Interviewer: The starting design is a 63-residue minibinder against a ricin B lectin domain-containing protein from Streptomyces.

The target is: MSVYKLNWAAAAAALAGTMLVASMTPTASAQPETDRAVTVQQLSLRLAANPSQVANVKGGGSANGTPVIQWPWSGTPNERWEATAKGGGYYQFASKESGKCLNVKGGGNANGTEVIQWTCGNDANALWKFVRKGIGYELVVKSSQKCLNVKGGVGKGNALIQYTCAGADNDIWLAVWEH

The binder is: SEEEEYDKNVFDTLDLPINMGKVALYLYKKGYLSEEEFKEKFESIKKAYKNLYYAWLERKRKQ

Backbone model:
Amino acid sequence: MSVYKLNWAAAAAALAGTMLVASMTPTASAQPETDRAVTVQQLSLRLAANPSQVANVKGGGSANGTPVIQWPWSGTPNERWEATAKGGGYYQFASKESGKCLNVKGGGNANGTEVIQWTCGNDANALWKFVRKGIGYELVVKSSQKCLNVKGGVGKGNALIQYTCAGADNDIWLAVWEH
Amino acid sequence: SEEEEYDKNVFDTLDLPINMGKVALYLYKKGYLSEEEFKEKFESIKKAYKNLYYAWLERKRKQ
Repeated sequence: MSVYKLNWAAAAAALAGTMLVASMTPTASAQPETDRAVTVQQLSLRLAANPSQVANVKGGGSANGTPVIQWPWSGTPNERWEATAKGGGYYQFASKESGKCLNVKGGGNANGTEVIQWTCGNDANALWKFVRKGIGYELVVKSSQKCLNVKGGVGKGNALIQYTCAGADNDIWLAVWEH
Repeated sequence: SEEEEYDKNVFDTLDLPINMGKVALYLYKKGYLSEEEFKEKFESIKKAYKNLYYAWLERKRKQ
């Protein structure tokens, strides 16, 4: 395996910018798809501080109210989310296992309110905005404007909650496309 | 205006696939992704960007 030379990092940045711009330009009379809801079909939500750790629906449960926890990535469907743009820069995240959405329990506004899965709707407590922080994001819930946070700090099995956004290790996430 | 707010929200949404590309490169450089995995993610990210962009175009076409 060759380690890529320093110059490829600059080239990759230029290519990413160039390719995105080029792919937006008019080569296509490309057909718009009939289901225009913007989605990322499968993604993981990984901690930027430790990208092996992901948002996981505890135990692969399908019930409303099942907690979401920090867990080591294993690639199972309860660690995969479908992100659908719902307007205003907000996304709905549906579990690939259950079809249920990342949700602040009861629509509460308090720090420490548990994050669970719940039947998808359009309620503000299940709509999340990415706010860029370095390479990653705060995930800000529309209802309270608080962030997806690992309760008590980064730790395997720790529950996810909403909490005042701090830009800390336990509230900065990477959105990673999974196939 | 309503239209300006909509356009702003669309462009804020387009930041996601752009950042996912930077994330994929970052993870590759840190050893979390093989070269093959990186390439596959990059293709998926291009598709996500396309889907967001065409959703915006379709709305503009209907106005």

How does it sit?

Designer: Every structure and outcome here is computed, with no experiment behind it. The binder has two helices joined by a loop. On the first, Leu16 lies against target Tyr91 and Phe130, while Met20 nestles among target Val40, Leu43, Ala175, Val176 and Trp177. On the second, Ser44 and Ala48 also meet that tryptophan, and Lys41 forms a salt bridge with target Glu178.

Interviewer: Each trial alters the parent sequence, meaning the best binder so far. What does glycine in place of Tyr32 do?

Designer: Predicted affinity falls sharply. This loop tyrosine rests on target Pro51, and the variant has no reliable placement. Glycine removes the ring and may also loosen the turn.

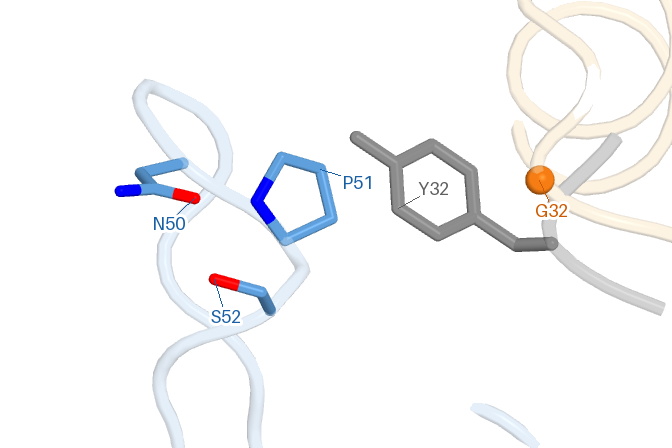
Glycine (orange) in place of Tyr32 (gray), with target Asn50, Pro51 and Ser52 (blue). Throughout, dashed lines are the polar contacts of just the one model drawn; the text follows the consensus of the predictions, so the two can differ.

Interviewer: And alanine in place of Leu27?

Designer: The calculation disfavors it. Leu27, on the first helix, touches target Pro51 and Val176. Alanine is probably too short for that nonpolar patch, and the binding mode becomes uncertain.

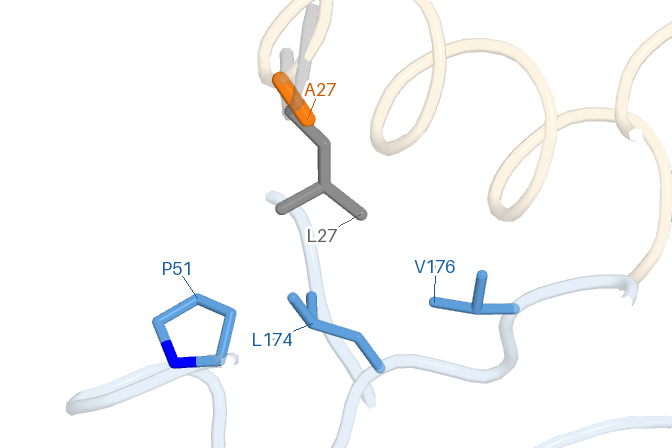
Alanine in place of Leu27, overlaid on the parent's pose, with target Pro51, Leu174 and Val176.

Interviewer: What about isoleucine in place of Tyr28?

Designer: It is a far poorer predicted binder, with no dependable pose. This first-helix tyrosine has no consistent target partner, so contacts don't explain the loss.

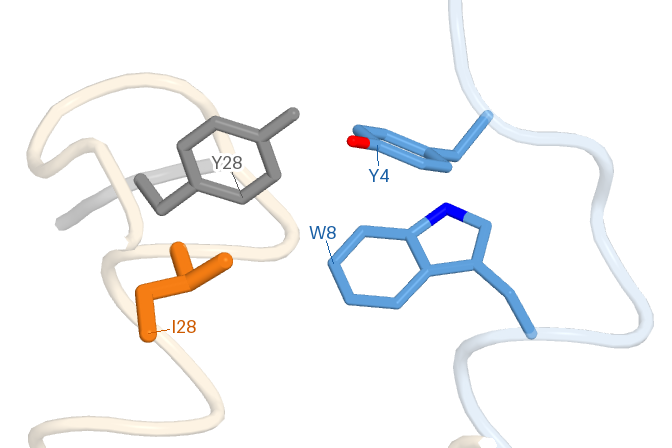
Isoleucine in place of Tyr28, overlaid on the parent's pose, with target Tyr4 and Trp8.

Interviewer: Next door, isoleucine in place of Lys29?

Designer: That is predicted to be deleterious. The variant cannot be placed with confidence, but Lys29 also lacks a lasting contact, leaving the cause unclear.

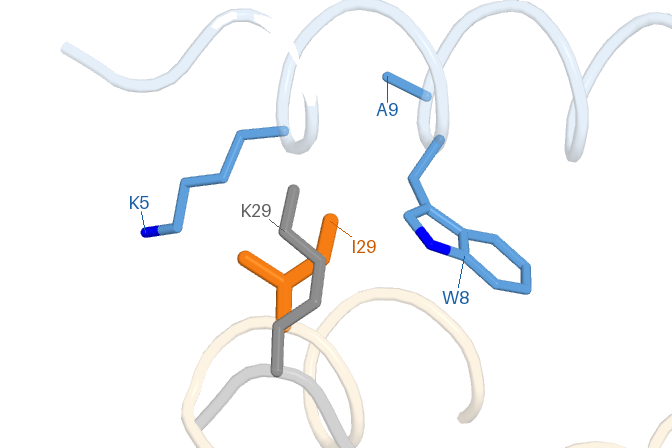
Isoleucine in place of Lys29, with target Lys5, Trp8 and Ala9.

Interviewer: How does glutamate in place of Asp15 fare?

Designer: Predicted affinity rises, and Glu15 joins the parent sequence. Asp15, on the first helix, forms a salt bridge with target Arg132, whereas the longer glutamate holds no steady contact. The binder shifts, and its Tyr49 leaves target Met24. Those losses don't account for the gain.

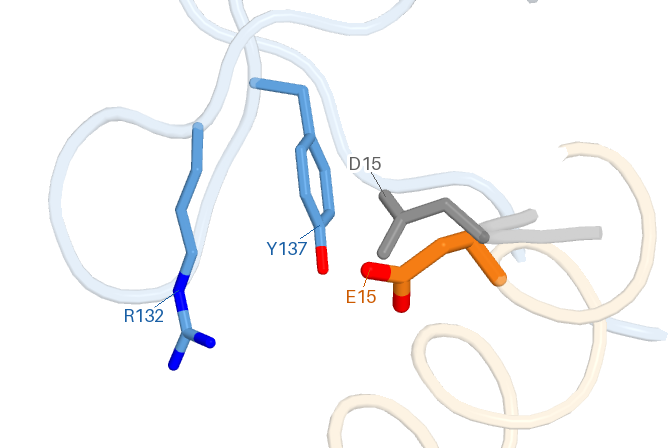
Glutamate in place of Asp15, with target Arg132 and Tyr137.

Interviewer: Valine in place of Glu2?

Designer: The replacement is predicted to be neutral and is not kept. Neither side chain engages the target from this end of the first helix, though a shift brings binder Phe42 against target Met19.

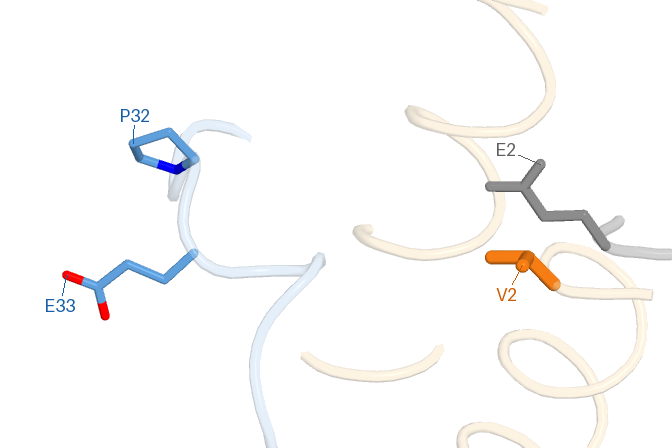
Valine in place of Glu2, with target Pro32 and Glu33.

Interviewer: What happens with aspartate in place of Asn9?

Designer: It is favored by the calculation and carried forward. Asn9, on the first helix, only grazes target Gly87 and Gly88, while the similarly sized but charged aspartate settles against Gly87. That closer fit may help, although the binder moves, parting its Thr13 and Leu52 from target Val38 and losing a backbone hydrogen bond to target His179.

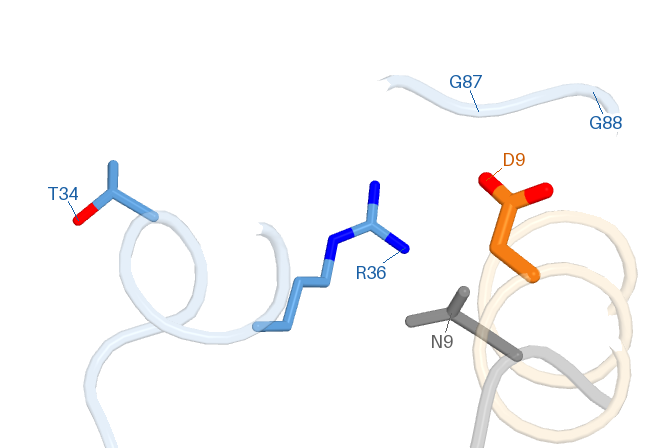
Aspartate in place of Asn9, with target Arg36, Gly87 and Gly88.

Interviewer: On the second helix, isoleucine in place of Phe42?

Designer: Predicted affinity falls. The phenylalanine lies against target Leu15, whereas isoleucine merely brushes target Thr18. The ring's reach seems to matter more than the contacts gained elsewhere as the binder shifts.

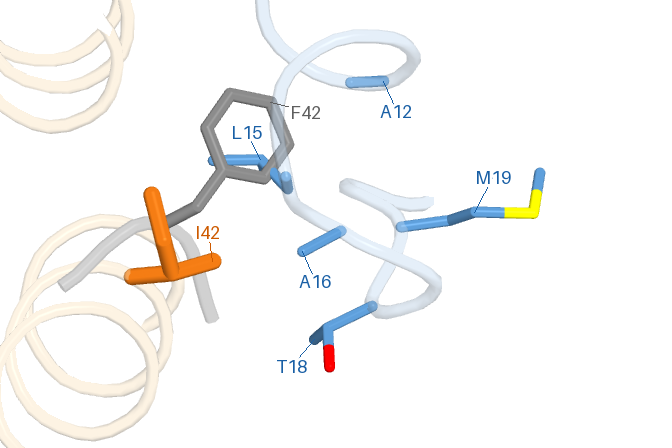
Isoleucine in place of Phe42, with target Leu15, Thr18 and Met19.

Interviewer: And phenylalanine in place of Ala48?

Designer: The calculation strongly disfavors it. Ala48 sits against target Trp177, and phenylalanine also reaches target Val38 and Val40. But binder Leu16 loses target Val40, and binder Met20 loses target Leu43, suggesting that the bulky ring displaces the first helix.

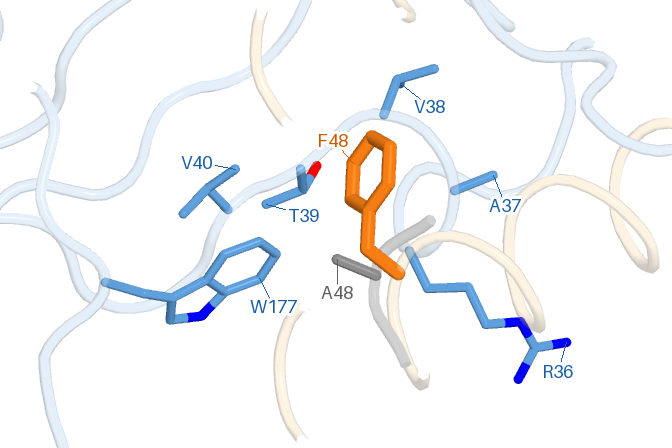
Phenylalanine in place of Ala48, the parent overlaid on the new pose, with target Val38, Val40 and Trp177.

Interviewer: What of tryptophan in place of Tyr49?

Designer: This gives a poorer predicted binder. The second-helix tyrosine touches target Met19, while tryptophan spreads across target Trp8, Ala12, Leu15 and Met24. Accommodating the larger ring may cost more than the broader contact returns.

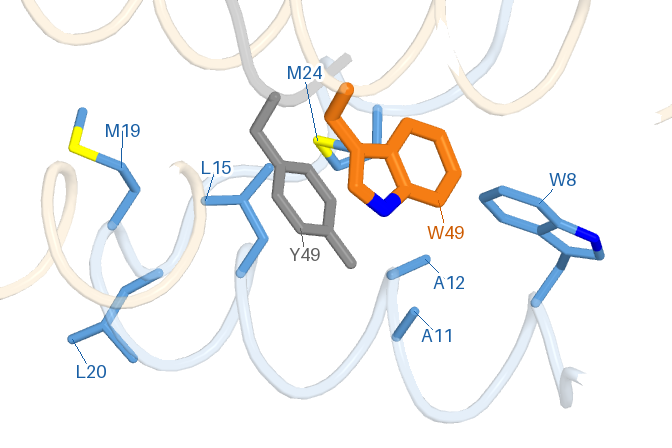
Tryptophan in place of Tyr49, with target Trp8, Leu15, Met19 and Met24.

Interviewer: Back on the first helix, histidine in place of Leu16?

Designer: Predicted affinity drops steeply. In the parent sequence, Leu16 fits among target Val40, Tyr91 and Phe130. The more polar histidine probably suits these greasy surroundings badly, and no convincing pose emerges.

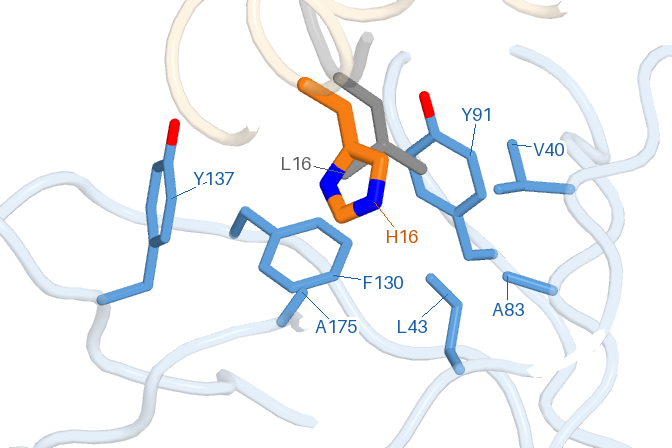
Histidine in place of Leu16, with target Val40, Tyr91 and Phe130.

Interviewer: Valine in place of Met20?

Designer: It is predicted to be highly deleterious. Methionine's long, flexible chain reaches target Val40, Leu43 and Ala175 through Trp177. Valine is also nonpolar, but short and branched, so it presumably cannot fill that space. The binder's placement becomes unreliable.

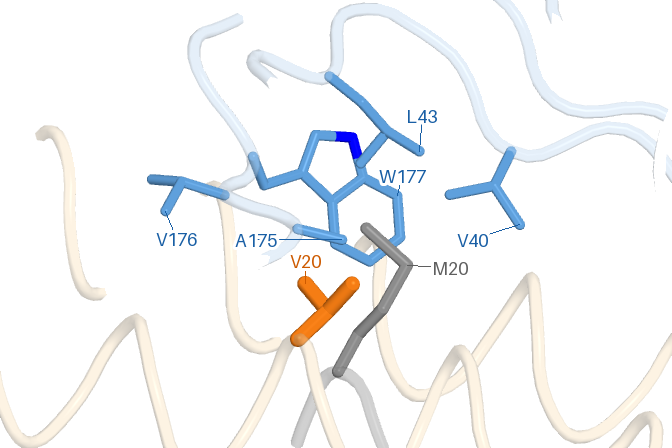
Valine in place of Met20, with target Val40, Leu43 and Trp177.

Interviewer: How does the trial of asparagine in place of Asp12 go?

Designer: The variant is a much poorer predicted binder. Both side chains skim target Tyr91 from the first helix, and asparagine also grazes target Gly89. The lost charge may matter, as may a shift that draws binder Leu16 off target Val40, but such light contacts settle little.

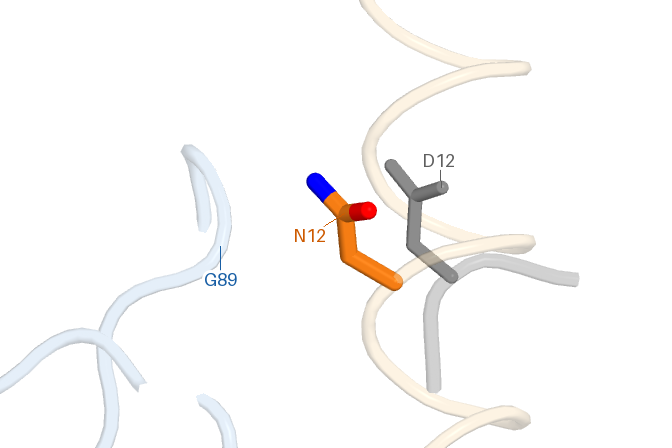
Asparagine in place of Asp12, with target Gly89.

Interviewer: And isoleucine in place of Asp9?

Designer: That is heavily disfavored by the calculation. Isoleucine gives up the contact with target Gly87. Binder Asp12 gains hydrogen bonds to the nearby target backbone, but binder Thr13 loses its backbone hydrogen bond to target Tyr91, and binder Ile45 leaves target Trp177. Together with the asparagine result, this suggests that a small acidic residue suits position 9.

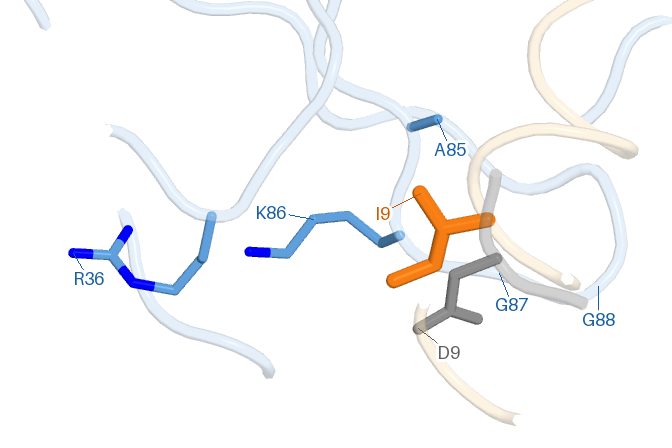
Isoleucine in place of Asp9, with target Arg36, Ala85 and Gly87.

Interviewer: What about tyrosine in place of Pro17?

Designer: Predicted affinity rises greatly, and Tyr17 enters the parent sequence. Proline scarcely reaches target Thr39, whereas tyrosine lies against target Val40 and Trp177. The ring probably fills nonpolar space, and removing proline may steady the first helix. As the pose adjusts, binder Tyr6 and Asp9 meet target Val38, although binder Leu16 leaves target Val40 and Tyr91.

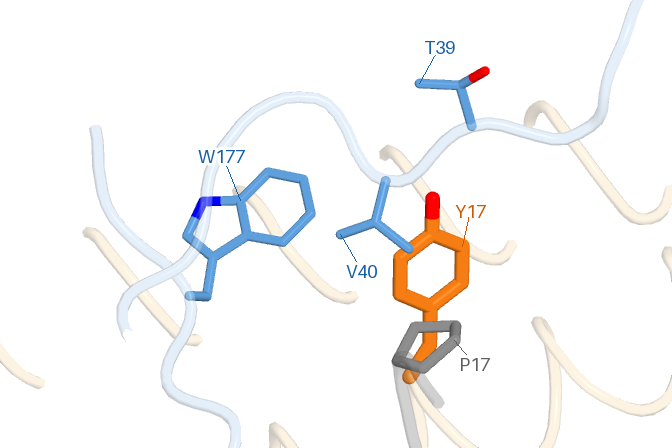
Tyrosine in place of Pro17, with target Thr39, Val40 and Trp177.

Interviewer: Tryptophan in place of Glu35?

Designer: Predicted affinity is essentially unchanged, so the parent sequence stands. Glu35, on the second helix, touches target Tyr4, while tryptophan finds no regular partner. A new contact between binder Tyr49 and target Leu15 may compensate.

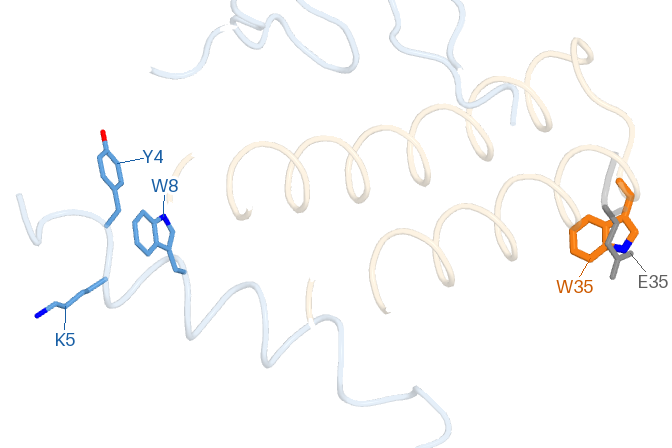
Tryptophan in place of Glu35, with target Tyr4, Lys5 and Trp8.

Interviewer: And threonine in place of Tyr49?

Designer: The calculation is indifferent, and tyrosine stays. The smaller threonine loses touch with target Met19, so that contact appears dispensable. Given the tryptophan result, this position seems to tolerate shrinking better than enlarging.

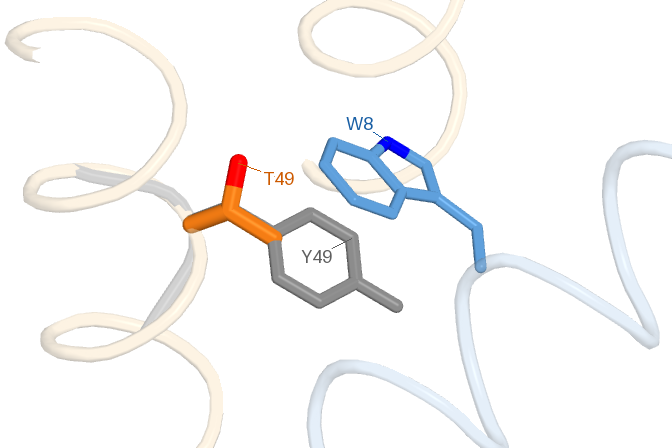
Threonine in place of Tyr49, the parent overlaid on the new pose, with target Trp8.

Interviewer: Which design comes out best overall?

Designer: The one carrying Asp9, Glu15 and Tyr17. It is a far better predicted binder than the start, with a confidently modelled interface.

Its sequence is: SEEEEYDKDVFDTLELYINMGKVALYLYKKGYLSEEEFKEKFESIKKAYKNLYYAWLERKRKQ

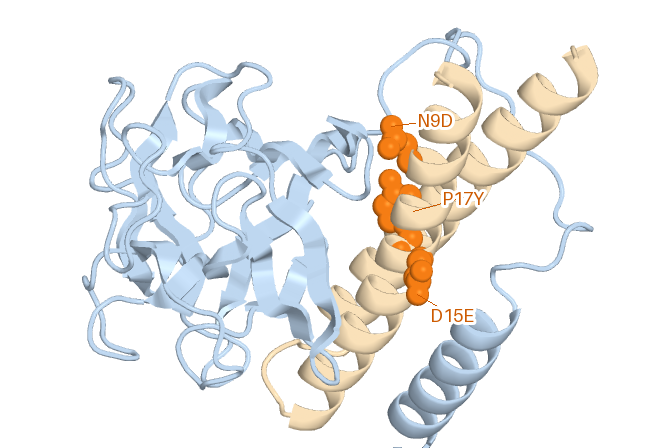
The whole final complex, with the target pale blue, the binder pale orange and the changed side chains as orange spheres.

Interviewer: So what does this target want from a binder?

Designer: The predictions favor nonpolar coverage of the target strands around Val40, Phe130 and Trp177. On the binder's first helix, that means leucine at 16, an aromatic ring at 17, long, flexible methionine at 20 and leucine at 27. They also favor aromatic residues at binder positions 32 and 42, a small one at 48, and aspartate at 9 beside target Gly87. Binder Asp12, Glu15, Tyr28 and Lys29 are preferred over the alternatives tried, for less evident reasons, while positions 2, 35 and 49 allow some variation.

They argue against shortening the nonpolar anchors, putting a polar ring at 16, removing the charge at 9 or 12, or adding bulk at 48 or 49. Where a ring comes from appears to matter: binder Tyr17 and Phe48 both reach target Val40 and Trp177, yet their predicted effects are opposite.